# An antibody Fv against a charged surface of hydroxymyristoyl-ACP dehydratase

A site that mixes acidic and basic side chains on exposed loops is difficult to bind: burying each charge costs hydration, and a group that attracts one residue may repel its neighbour. Bacterial hydroxymyristoyl-ACP dehydratase presents such a site.

Target sequence: MARVTVADNSPWFAGHFPGNPILPGIAQLHMVAGVVAFSRQESLYIHSLNRVKFKKLVRPGEPMQIHVATAGDDNRYSFRITQDNQDVCSGMMSLADKR

Starting Fv: VH: EVQLQESGAELMKPGASVKISCKATGYDDTFSNIEWIKQRPGHSLEWIGEIRPFQGETYYNEKVKGKVTFTADASSNTAYMQLSSLTSEDSAVYYCARGQRRFLYWGQGTTLTVSS VL: DIELTQSPATLSVTPGDSVSLSCRASQSIINKLHWYQQKSHESPRLLIKYASESLSGIPSRFSGSGSGTDFTLSINSVETEDFGVYFCQQSGSDTFTFGGGTKLDIK

Folding the sequences together gives this model.
């Protein structure tokens, strides 16, 4: 589990949306991959996604909890992002090294 | 379960070229990155390189640059390794494998014999 | 290239013995060391990834340890099915290399 808060001056909010900043879903997926990369001490990219669901919007300064678990032996991970024990995002991803 | 099926054994003359195939099968999988490994008789394993079909990228061990070429056909989940200008030093078992940076699934191996 | 030195080259044991196989890297690879078993006429089989993480279905008598440059594969109470060659492999650099292997023979 990792706790993440994205500052309101983050480039992730540019274009999303003027006057109403919202953390894009792709940014959330990159943060999940980042948790795995930090844990593995590797540079990783998202190779594939499966069953990704977004249930709640995330705004600047709002803390998130990122939960990741291995799903077998083959660089596959299940993930869930929560705020105050409510689901924000969940799914499966496979990761590969960037080289 | 993922399986990697390689093409059959090859007997070749020096100077020739050969193309070894590796077909991925299994219902729970998308076509992933494929590694190639050489094992000469009485020797350890040598990593040859990797093909990344989704990214369209290839990576070769510097020791084999100019010797090998990787290609892939994503529609058939098949990776290929071509070896050129064969010599007796190319006689080995060639494996394909999957599992990025550590090799989880292995093909059965293709025996290449280069003999005059 | 990162060189891996395995020792001993051959280890002769009786079933029931416990053994340790060594792999030494020429520079630190943190925990990016993986262990394989190869039986006669078979493809290699991944046993341990990242120094100490066992794969699904690998018997619990196999365990890995170490970090940095010195790594050990331990086999507790060797069984007849364990005889074969064991290789280590590093992924600490983009050019992967294998050790020379340790042959585990019946005494």
């Amino acid at each position: 589990m990792a706790r993440v808060t994205v500052a309101d001056n983050s480039p992730w909010f540019a274009g999303h949306f003027p006057g109403n900043p919202i953390l894009p879903g792709i940014a959330q997926l990159h943060m999940v991959a980042g948790v795995v990369a930090f844990s593995r001490q590797e540079s990783l990219y998202i190779h594939s996604l499966n069953r990704v669901k977004f249930k709640k919007l995330v705004r600047p300064g709002e803390p998130m909890q990122i939960h990741v678990a291995t799903a077998g032996d083959d660089n596959r991970y299940s993930f869930r992002i929560t705020q105050d024990n409510q689901d924000v995002c969940s799914g499966m991803m496979s990761l590969a090294d960037k080289r | 379960e993922v399986q990697l099926q390689e093409s059959g054994a090859e007997l070749m003359k020096p100077g020739a070229s050969v193309k070894i195939s590796c077909k991925a099968t299994g219902y729970d999988d998308t076509f992933s990155n494929i590694e190639w490994i050489k094992q000469r008789p009485g020797h350890s394993l040598e990593w040859i390189g990797e093909i990344r079909p989704f990214q369209g990228e290839t990576y070769y061990n510097e020791k084999v640059k100019g010797k090998v070429t990787f290609t892939a056909d994503a529609s058939s989940n098949t990776a290929y390794m071509q070896l050129s200008s064969l010599t007796s030093e190319d006689s080995a078992v060639y494996y394909c494998a999957r599992g990025q940076r550590r090799f989880l699934y292995w093909g059965q191996g293709t025996t290449l014999t280069v003999s005059s | 290239d990162i060189e891996l030195t395995q020792s001993p080259a051959t280890l002769s044991v009786t079933p029931g013995d416990s053994v340790s196989l060594s792999c030494r890297a020429s520079q630190s690879i943190i925990n990016k060391l993986h262990w394989y078993q190869q039986k006669s006429h078979e493809s290699p089989r991944l046993l341990i990834k990242y120094a100490s993480e066992s794969l699904s279905g690998i018997p619990s008598r196999f365990s890995g340890s170490g970090s940095g440059t010195d790594f050990t594969l331990s086999i507790n109470s060797v069984e007849t099915e364990d005889f074969g060659v064991y290789f280590c492999q590093q992924s600490g650099s983009d050019t992967f290399t294998f050790g020379g292997g340790t042959k585990l023979d019946i005494k």

All structures here are predictions, and all changes in binding are computed from them rather than measured. Binder residues carry H: or L: for the heavy or light chain, target residues have no prefix, and numbering is sequential along each chain. Each round modifies the parent, the best design so far, and its replacements are carried forward only where stated.

## Contacts with the target's loops and C-terminal tail

Round 1 combines H:Asp28Glu, H:Glu50Asp and H:Gln100Leu. In the parent, H:Asp28 grazes Arg76, H:Glu50 forms a salt bridge with Arg99, and H:Gln100 in CDR-H3 rests against Ala96. The modelled interface deteriorates. The variant has no reliable predicted placement, so a shorter reach toward Arg99 and the loss of a polar amide are only possible explanations.

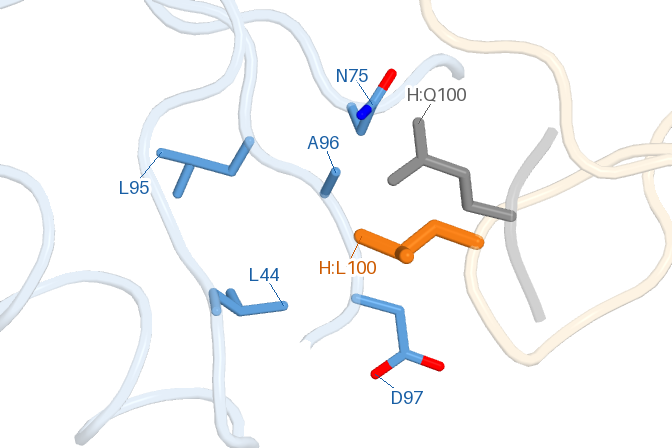
H:Gln100Leu is shown with the old side chain in gray, the new one in orange and target residues, including Leu95, Ala96 and Asp97, in blue. Each close-up shows one of several predicted models, with close polar atoms joined by dashes; a bond that most other predictions lack is treated as absent in the text.

Round 2 pairs H:Tyr59Glu with L:Lys32Tyr. The CDR-H2 tyrosine lies against Arg99, while the CDR-L1 lysine pairs with Glu42 and hydrogen-bonds to the backbone of Arg40 and Gln41. Again the modelled interface deteriorates. The new contacts are uncertain, but tyrosine cannot supply the lysine's charge, which may contribute.

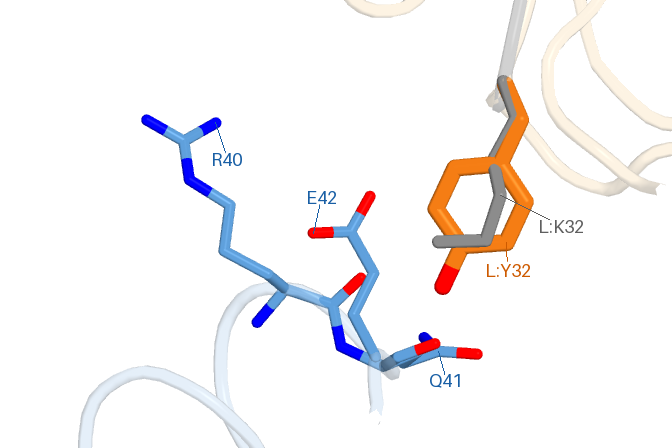
L:Lys32Tyr appears beside Arg40, Gln41 and Glu42, with the variant superposed on the parent's pose.

Round 3 introduces H:Phe54Glu, L:Leu55Ile and L:Gly92Lys. H:Phe54 only brushes His47, L:Leu55 in CDR-L2 contacts Asp73, and L:Gly92 has no persistent target partner. The modelled interface improves, and all three are kept. Their own contacts stay much the same. Elsewhere, L:Lys49 gains a salt bridge to Asp73, while H:Arg98 and H:Tyr105 lose contacts with Asp74 and H:Gln55 leaves Tyr45. These exchanges do not clearly explain the gain.

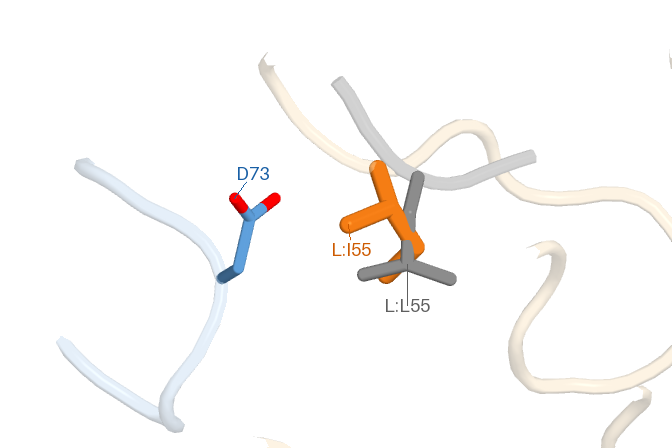
L:Leu55Ile is shown next to Asp73.

Round 4 makes H:Tyr59Gln, H:Leu104Tyr and L:Asp94Gly. H:Tyr59 and L:Asp94 both touch Arg99, the latter also bonding through its own backbone, and H:Leu104 sits against Asp73 and Asp74. The modelled interface deteriorates sharply, and no dependable arrangement emerges. Crowding at the acidic loop or loss of the ring beside Arg99 could be responsible.

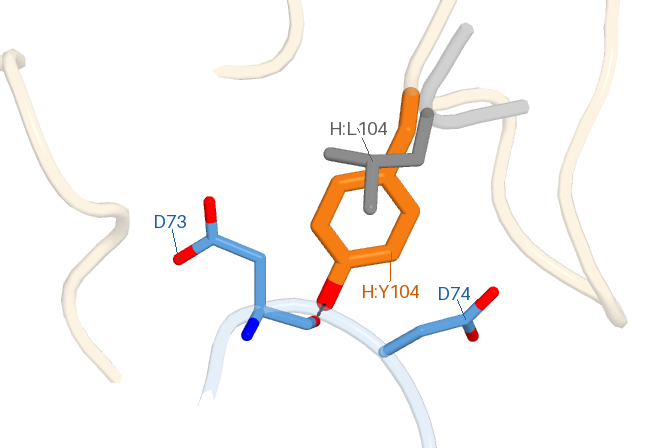
H:Leu104Tyr is drawn with Asp73 and Asp74.

Round 5 alters the surroundings of Arg99 with H:Glu50Pro, L:Asp94Leu and L:Phe96Leu. H:Glu50 pairs with that arginine, L:Asp94 lies against it and bonds to it, and L:Phe96 skims it. A large deterioration of the modelled interface follows. The geometry is unresolved, although proline removes a complementary charge and might distort the start of CDR-H2.

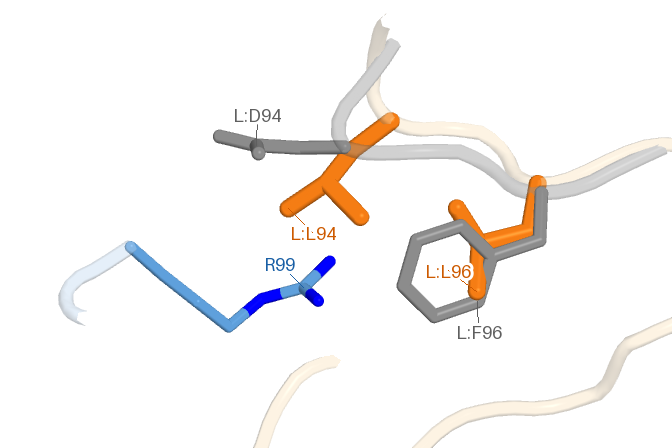
L:Asp94Leu and L:Phe96Leu are shown near Arg99, with the variant overlaid on the parent's pose.

Round 6 changes CDR-H3 through H:Gln100Thr and H:Arg102Ala. The glutamine contacts Asn75 and Ala96 and bonds to the Asp97 backbone; the arginine bonds to Asn75 and the Asp73 backbone. The modelled interface deteriorates. New contacts cannot be assigned, but the shorter side chains plausibly fail to reach these partners.

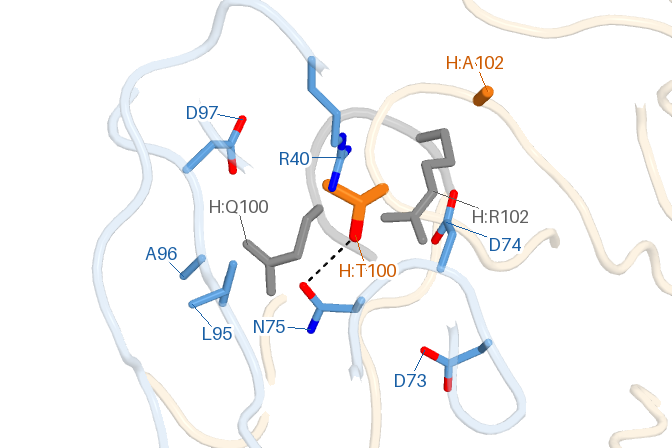
H:Gln100Thr and H:Arg102Ala appear among target residues including Asp73, Asn75, Ala96 and Asp97.

Round 7 tests H:Tyr59Phe, H:Arg102Asn and L:Phe96Leu. H:Tyr59 leans on Arg99, L:Phe96 touches it lightly, and H:Arg102 bonds to Asn75 and the Asp73 backbone. Here too the modelled interface deteriorates, with the binder's position left uncertain. Shortening H:Arg102 is shared with round 6 and is a reasonable suspect, though neither round isolates it.

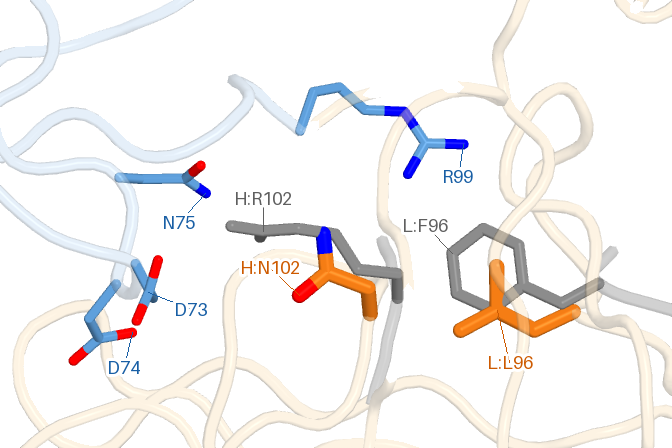
H:Arg102Asn and L:Phe96Leu are displayed with Asp73, Asp74, Asn75 and Arg99.

## CDR-H1 and the light-chain flank

Round 8 combines H:Asp29Phe with L:Ser91Gly. The backbone of H:Asp29 bonds to His47, whereas L:Ser91 makes no lasting target contact. The modelled interface improves, making this variant the parent. Neither new residue engages the target steadily, but nearby H:Phe31 now meets Asp74 and Ser94. H:Trp47 loses Arg99, and H:Arg102 and L:Lys49 lose their bonds to Asp73. The benefit may be indirect, arising from a repositioned CDR-H1.

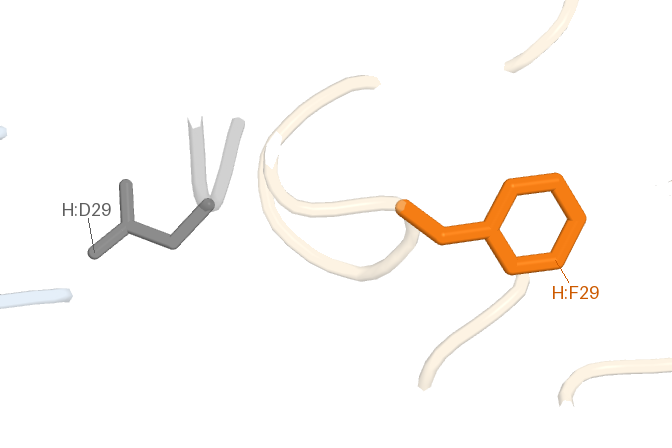
H:Asp29Phe is shown with the old binder laid onto the new pose and no target residue near enough to draw.

Round 9 makes H:Thr30Asp and H:Glu54Asp. The threonine has marginal contact with His47, and the glutamate now has no regular partner. The modelled interface is essentially unchanged, so the parent stays. H:Asp30 bonds to His47 through its backbone, H:Asp54 grazes that histidine, and H:Arg102 recovers its Asp73 bond. These gains may be offset by loss of the H:Gln100 bond to the Leu95 backbone and of L:Asp94 packing against Arg99.

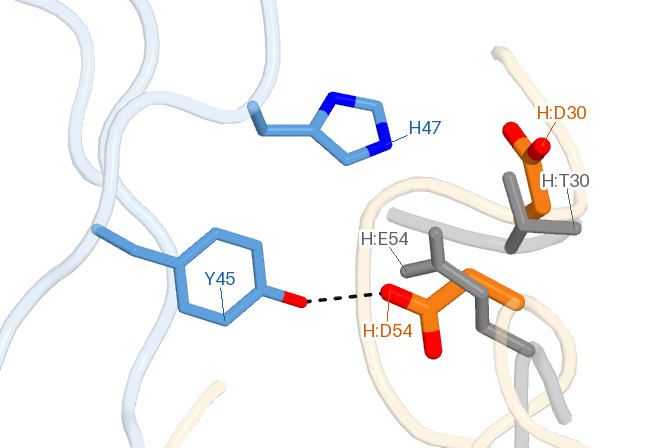
H:Thr30Asp and H:Glu54Asp are drawn alongside Tyr45 and His47.

Round 10 introduces H:Ser32Gly and L:Asp94Gly. The serine has no stable target contact; the CDR-L3 aspartate engages Arg99 through packing, a salt bridge and a backbone hydrogen bond. The modelled interface improves, and both glycines carry forward. L:Gly94 keeps just the backbone bond, H:Gly32 remains unengaged, and H:Gln55 gains a bond to Tyr45. The acidic side chain thus appears dispensable, suggesting that the loss in round 4 reflects the accompanying replacements or the different parent.

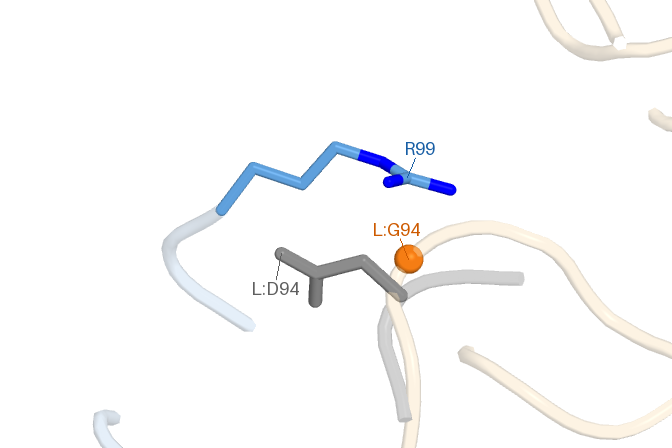
L:Asp94Gly is shown beside Arg99.

Round 11 combines H:Tyr59Asn, L:Tyr50Ser and L:Ile55Thr. H:Tyr59 contacts Arg99, L:Tyr50 lies across Arg40 and Glu42 while bonding to the latter, and L:Ile55 rests on Asp73. The modelled interface deteriorates. H:Asn59 still meets Arg99, but L:Ser50 and L:Thr55 scarcely reach Arg40 and Asp73, respectively. Reduced coverage by CDR-L2 is a likely contributor, since serine keeps a hydroxyl but lacks the ring that extends it to the target.

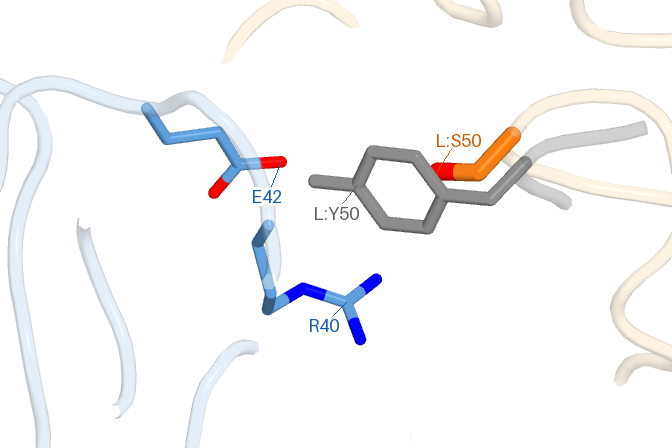
L:Tyr50Ser appears with Arg40 and Glu42.

## The strand surface around Tyr45 and His47

Round 12 makes the single replacement H:Gln55Asn, shortening a CDR-H2 side chain that hydrogen-bonds to Tyr45. The modelled interface improves, and the asparagine is retained. It has no consistent target contact. Instead, H:Arg52 bonds to Tyr45, giving up its Asp97 salt bridge and its closeness to Arg99. The shorter residue may let H:Arg52 turn away from a repulsive positive charge.

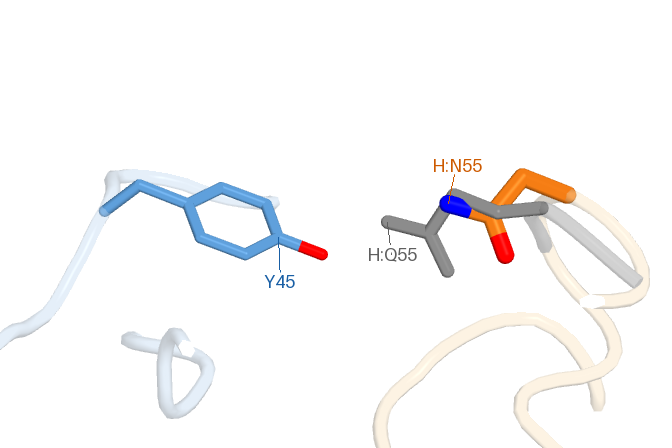
H:Gln55Asn is drawn near Tyr45.

Round 13 tests H:Asp28Tyr at a CDR-H1 position that just reaches His47. The modelled interface deteriorates markedly. The tyrosine merely grazes Arg76, while H:Thr30 loses a bond to His47, H:Phe31 leaves Asn75, and H:Glu54 switches from Tyr45 to His47. Added bulk or lost charge at this peripheral position probably shifts the neighbouring contacts.

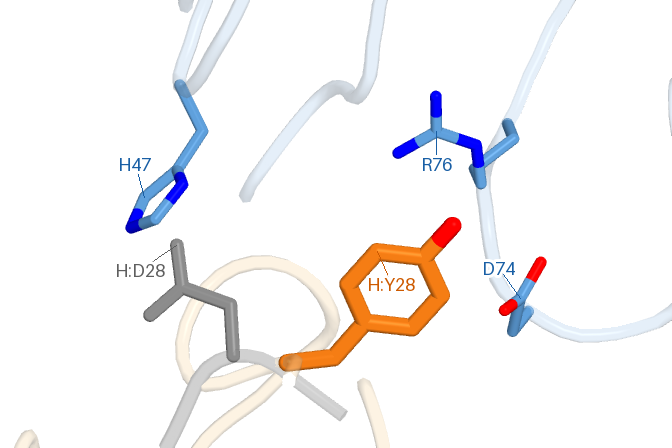
H:Asp28Tyr is shown with His47, Asp74 and Arg76.

Round 14 examines H:Glu54Gly, removing a side chain that bonds to Tyr45 in this parent. The modelled interface deteriorates. Glycine holds no contact, H:Thr30 loses a His47 bond, and H:Arg52 abandons Tyr45 for Asp97, again approaching Arg99. An acid here may help orient H:Arg52, consistent with the tolerance of aspartate in round 9.

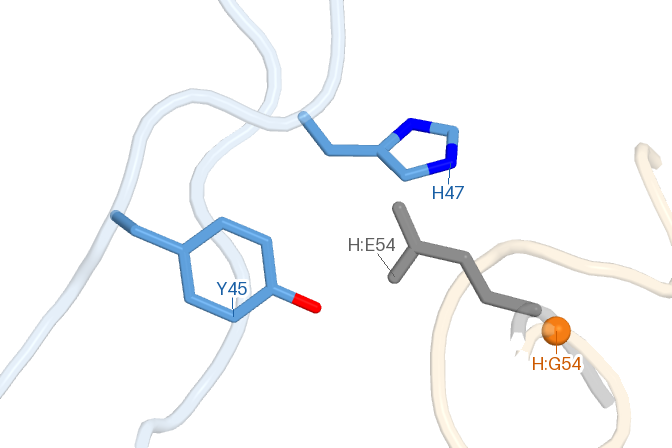
H:Glu54Gly is displayed beside Tyr45 and His47.

Round 15 pairs H:Phe31Tyr with L:Gly94Leu. The phenylalanine nestles among His47, Asn75, Ser94, Leu95 and Ala96, and the glycine backbone bonds to Arg99. The result is a deterioration of the modelled interface. Yet H:Tyr31 keeps most of that packing and bonds to the Asn75 and Leu95 backbones, while L:Leu94 adds contact with Arg99. The contacts do not account for the loss; the cost of dehydrating the hydroxyl is one possibility.

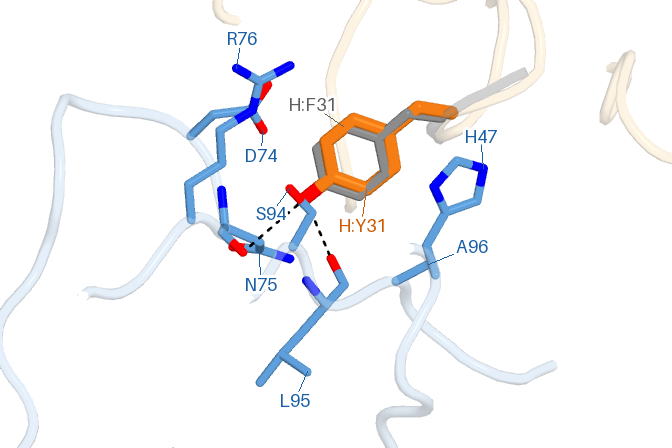
H:Phe31Tyr appears among target residues including His47, Asn75, Arg76 and Leu95.

Round 16 makes H:Phe31Met and L:Ile30Tyr. H:Phe31 occupies the same niche, and L:Ile30 in CDR-L1 touches Gln41. The modelled interface deteriorates severely. L:Tyr30 still meets Gln41, but methionine retains only His47, and H:Thr30 and H:Arg52 lose bonds to His47 and Tyr45, respectively. A flexible chain seems a poor substitute for the flat ring, although the light-chain replacement may also matter.

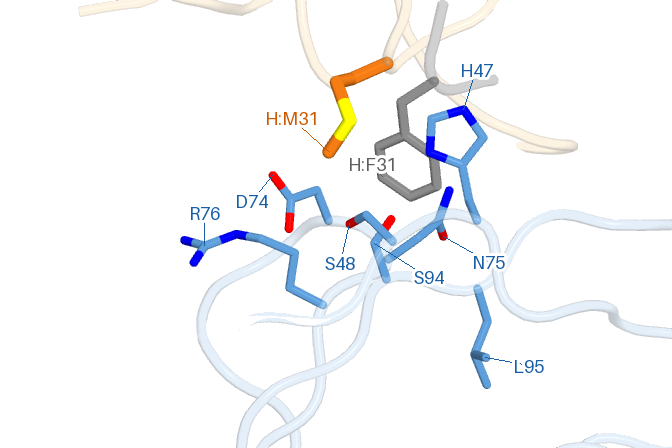
H:Phe31Met is shown with neighbours that include His47, Asn75, Ser94 and Leu95.

Round 17 combines H:Phe31Ala, H:Leu104His and L:Lys32Asn. These replace the ring between His47 and Ala96, the leucine against Asp73 and Asp74, and the lysine engaging Glu42 and the Arg40 backbone. The modelled interface deteriorates greatly. H:Ala31 offers only a backbone bond to Asn75, H:His104 keeps Asp74 alone, and L:Asn32 hydrogen-bonds to Glu42, which now pairs with H:Arg101. Lost aromatic packing would fit round 16, but the three effects cannot be separated.

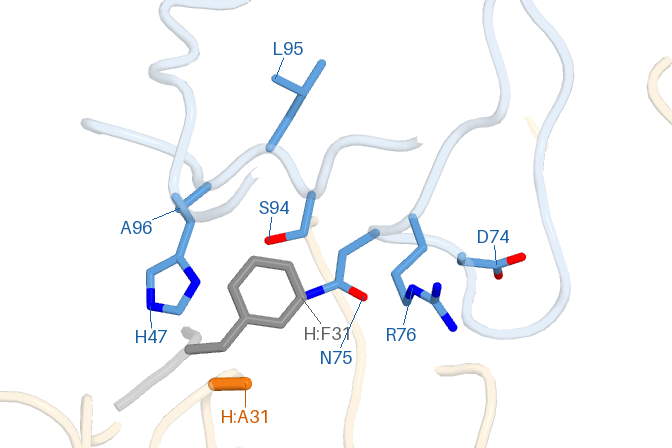
H:Phe31Ala is drawn with target residues including His47, Asn75, Ser94 and Ala96.

## The interface as a whole

The best design comes from round 12. Its modelled interface is greatly improved over the start and is predicted with moderate confidence. It carries H:Asp29Phe, H:Ser32Gly, H:Phe54Glu, H:Gln55Asn, L:Leu55Ile, L:Ser91Gly, L:Gly92Lys and L:Asp94Gly.

Final Fv: VH: EVQLQESGAELMKPGASVKISCKATGYDFTFGNIEWIKQRPGHSLEWIGEIRPENGETYYNEKVKGKVTFTADASSNTAYMQLSSLTSEDSAVYYCARGQRRFLYWGQGTTLTVSS VL: DIELTQSPATLSVTPGDSVSLSCRASQSIINKLHWYQQKSHESPRLLIKYASESISGIPSRFSGSGSGTDFTLSINSVETEDFGVYFCQQGKSGTFTFGGGTKLDIK

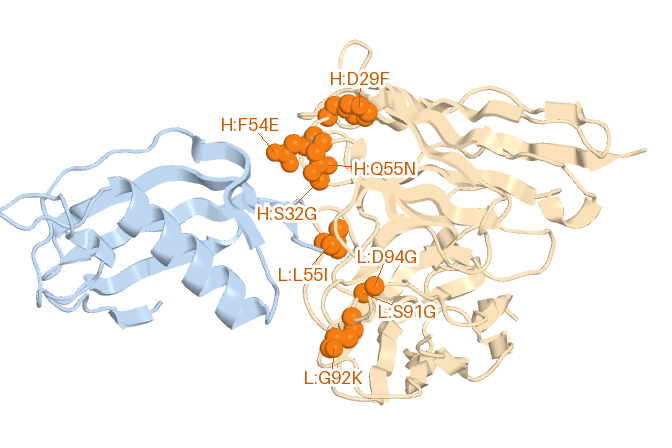
The final complex shows the target in pale blue, the binder in pale orange and side chains that differ from the start as orange spheres.

The predictions favor an aromatic anchor surrounded by polar partners. H:Phe31 supplies the ring against His47, Asn75 and Ser94 through Ala96. Beside it, H:Thr30 bonds to His47, and H:Arg52 and acidic H:Glu54 share Tyr45. Long hydrogen-bonding side chains at H:Gln100 and H:Arg102 reach the target backbone and Asn75, while aliphatic H:Leu104 and L:Ile55 cover the acidic loop and L:Tyr50 spans Arg40 and Glu42. Complementary charges pair H:Glu50 with Arg99, H:Arg98 with Asp74, H:Arg101 with Asp97, L:Lys32 with Glu42 and L:Glu53 with Arg40.

They disfavor tyrosine in place of H:Asp28 and glycine in place of H:Glu54. On the weaker evidence of combined replacements, they also argue against altering H:Phe31, removing the charge of L:Lys32, or shortening H:Arg102 or L:Tyr50. Extra contacts alone are a poor guide: the predictions favor small residues at H:Asn55 and L:Gly94, where a neighbour or the backbone supplies the bond.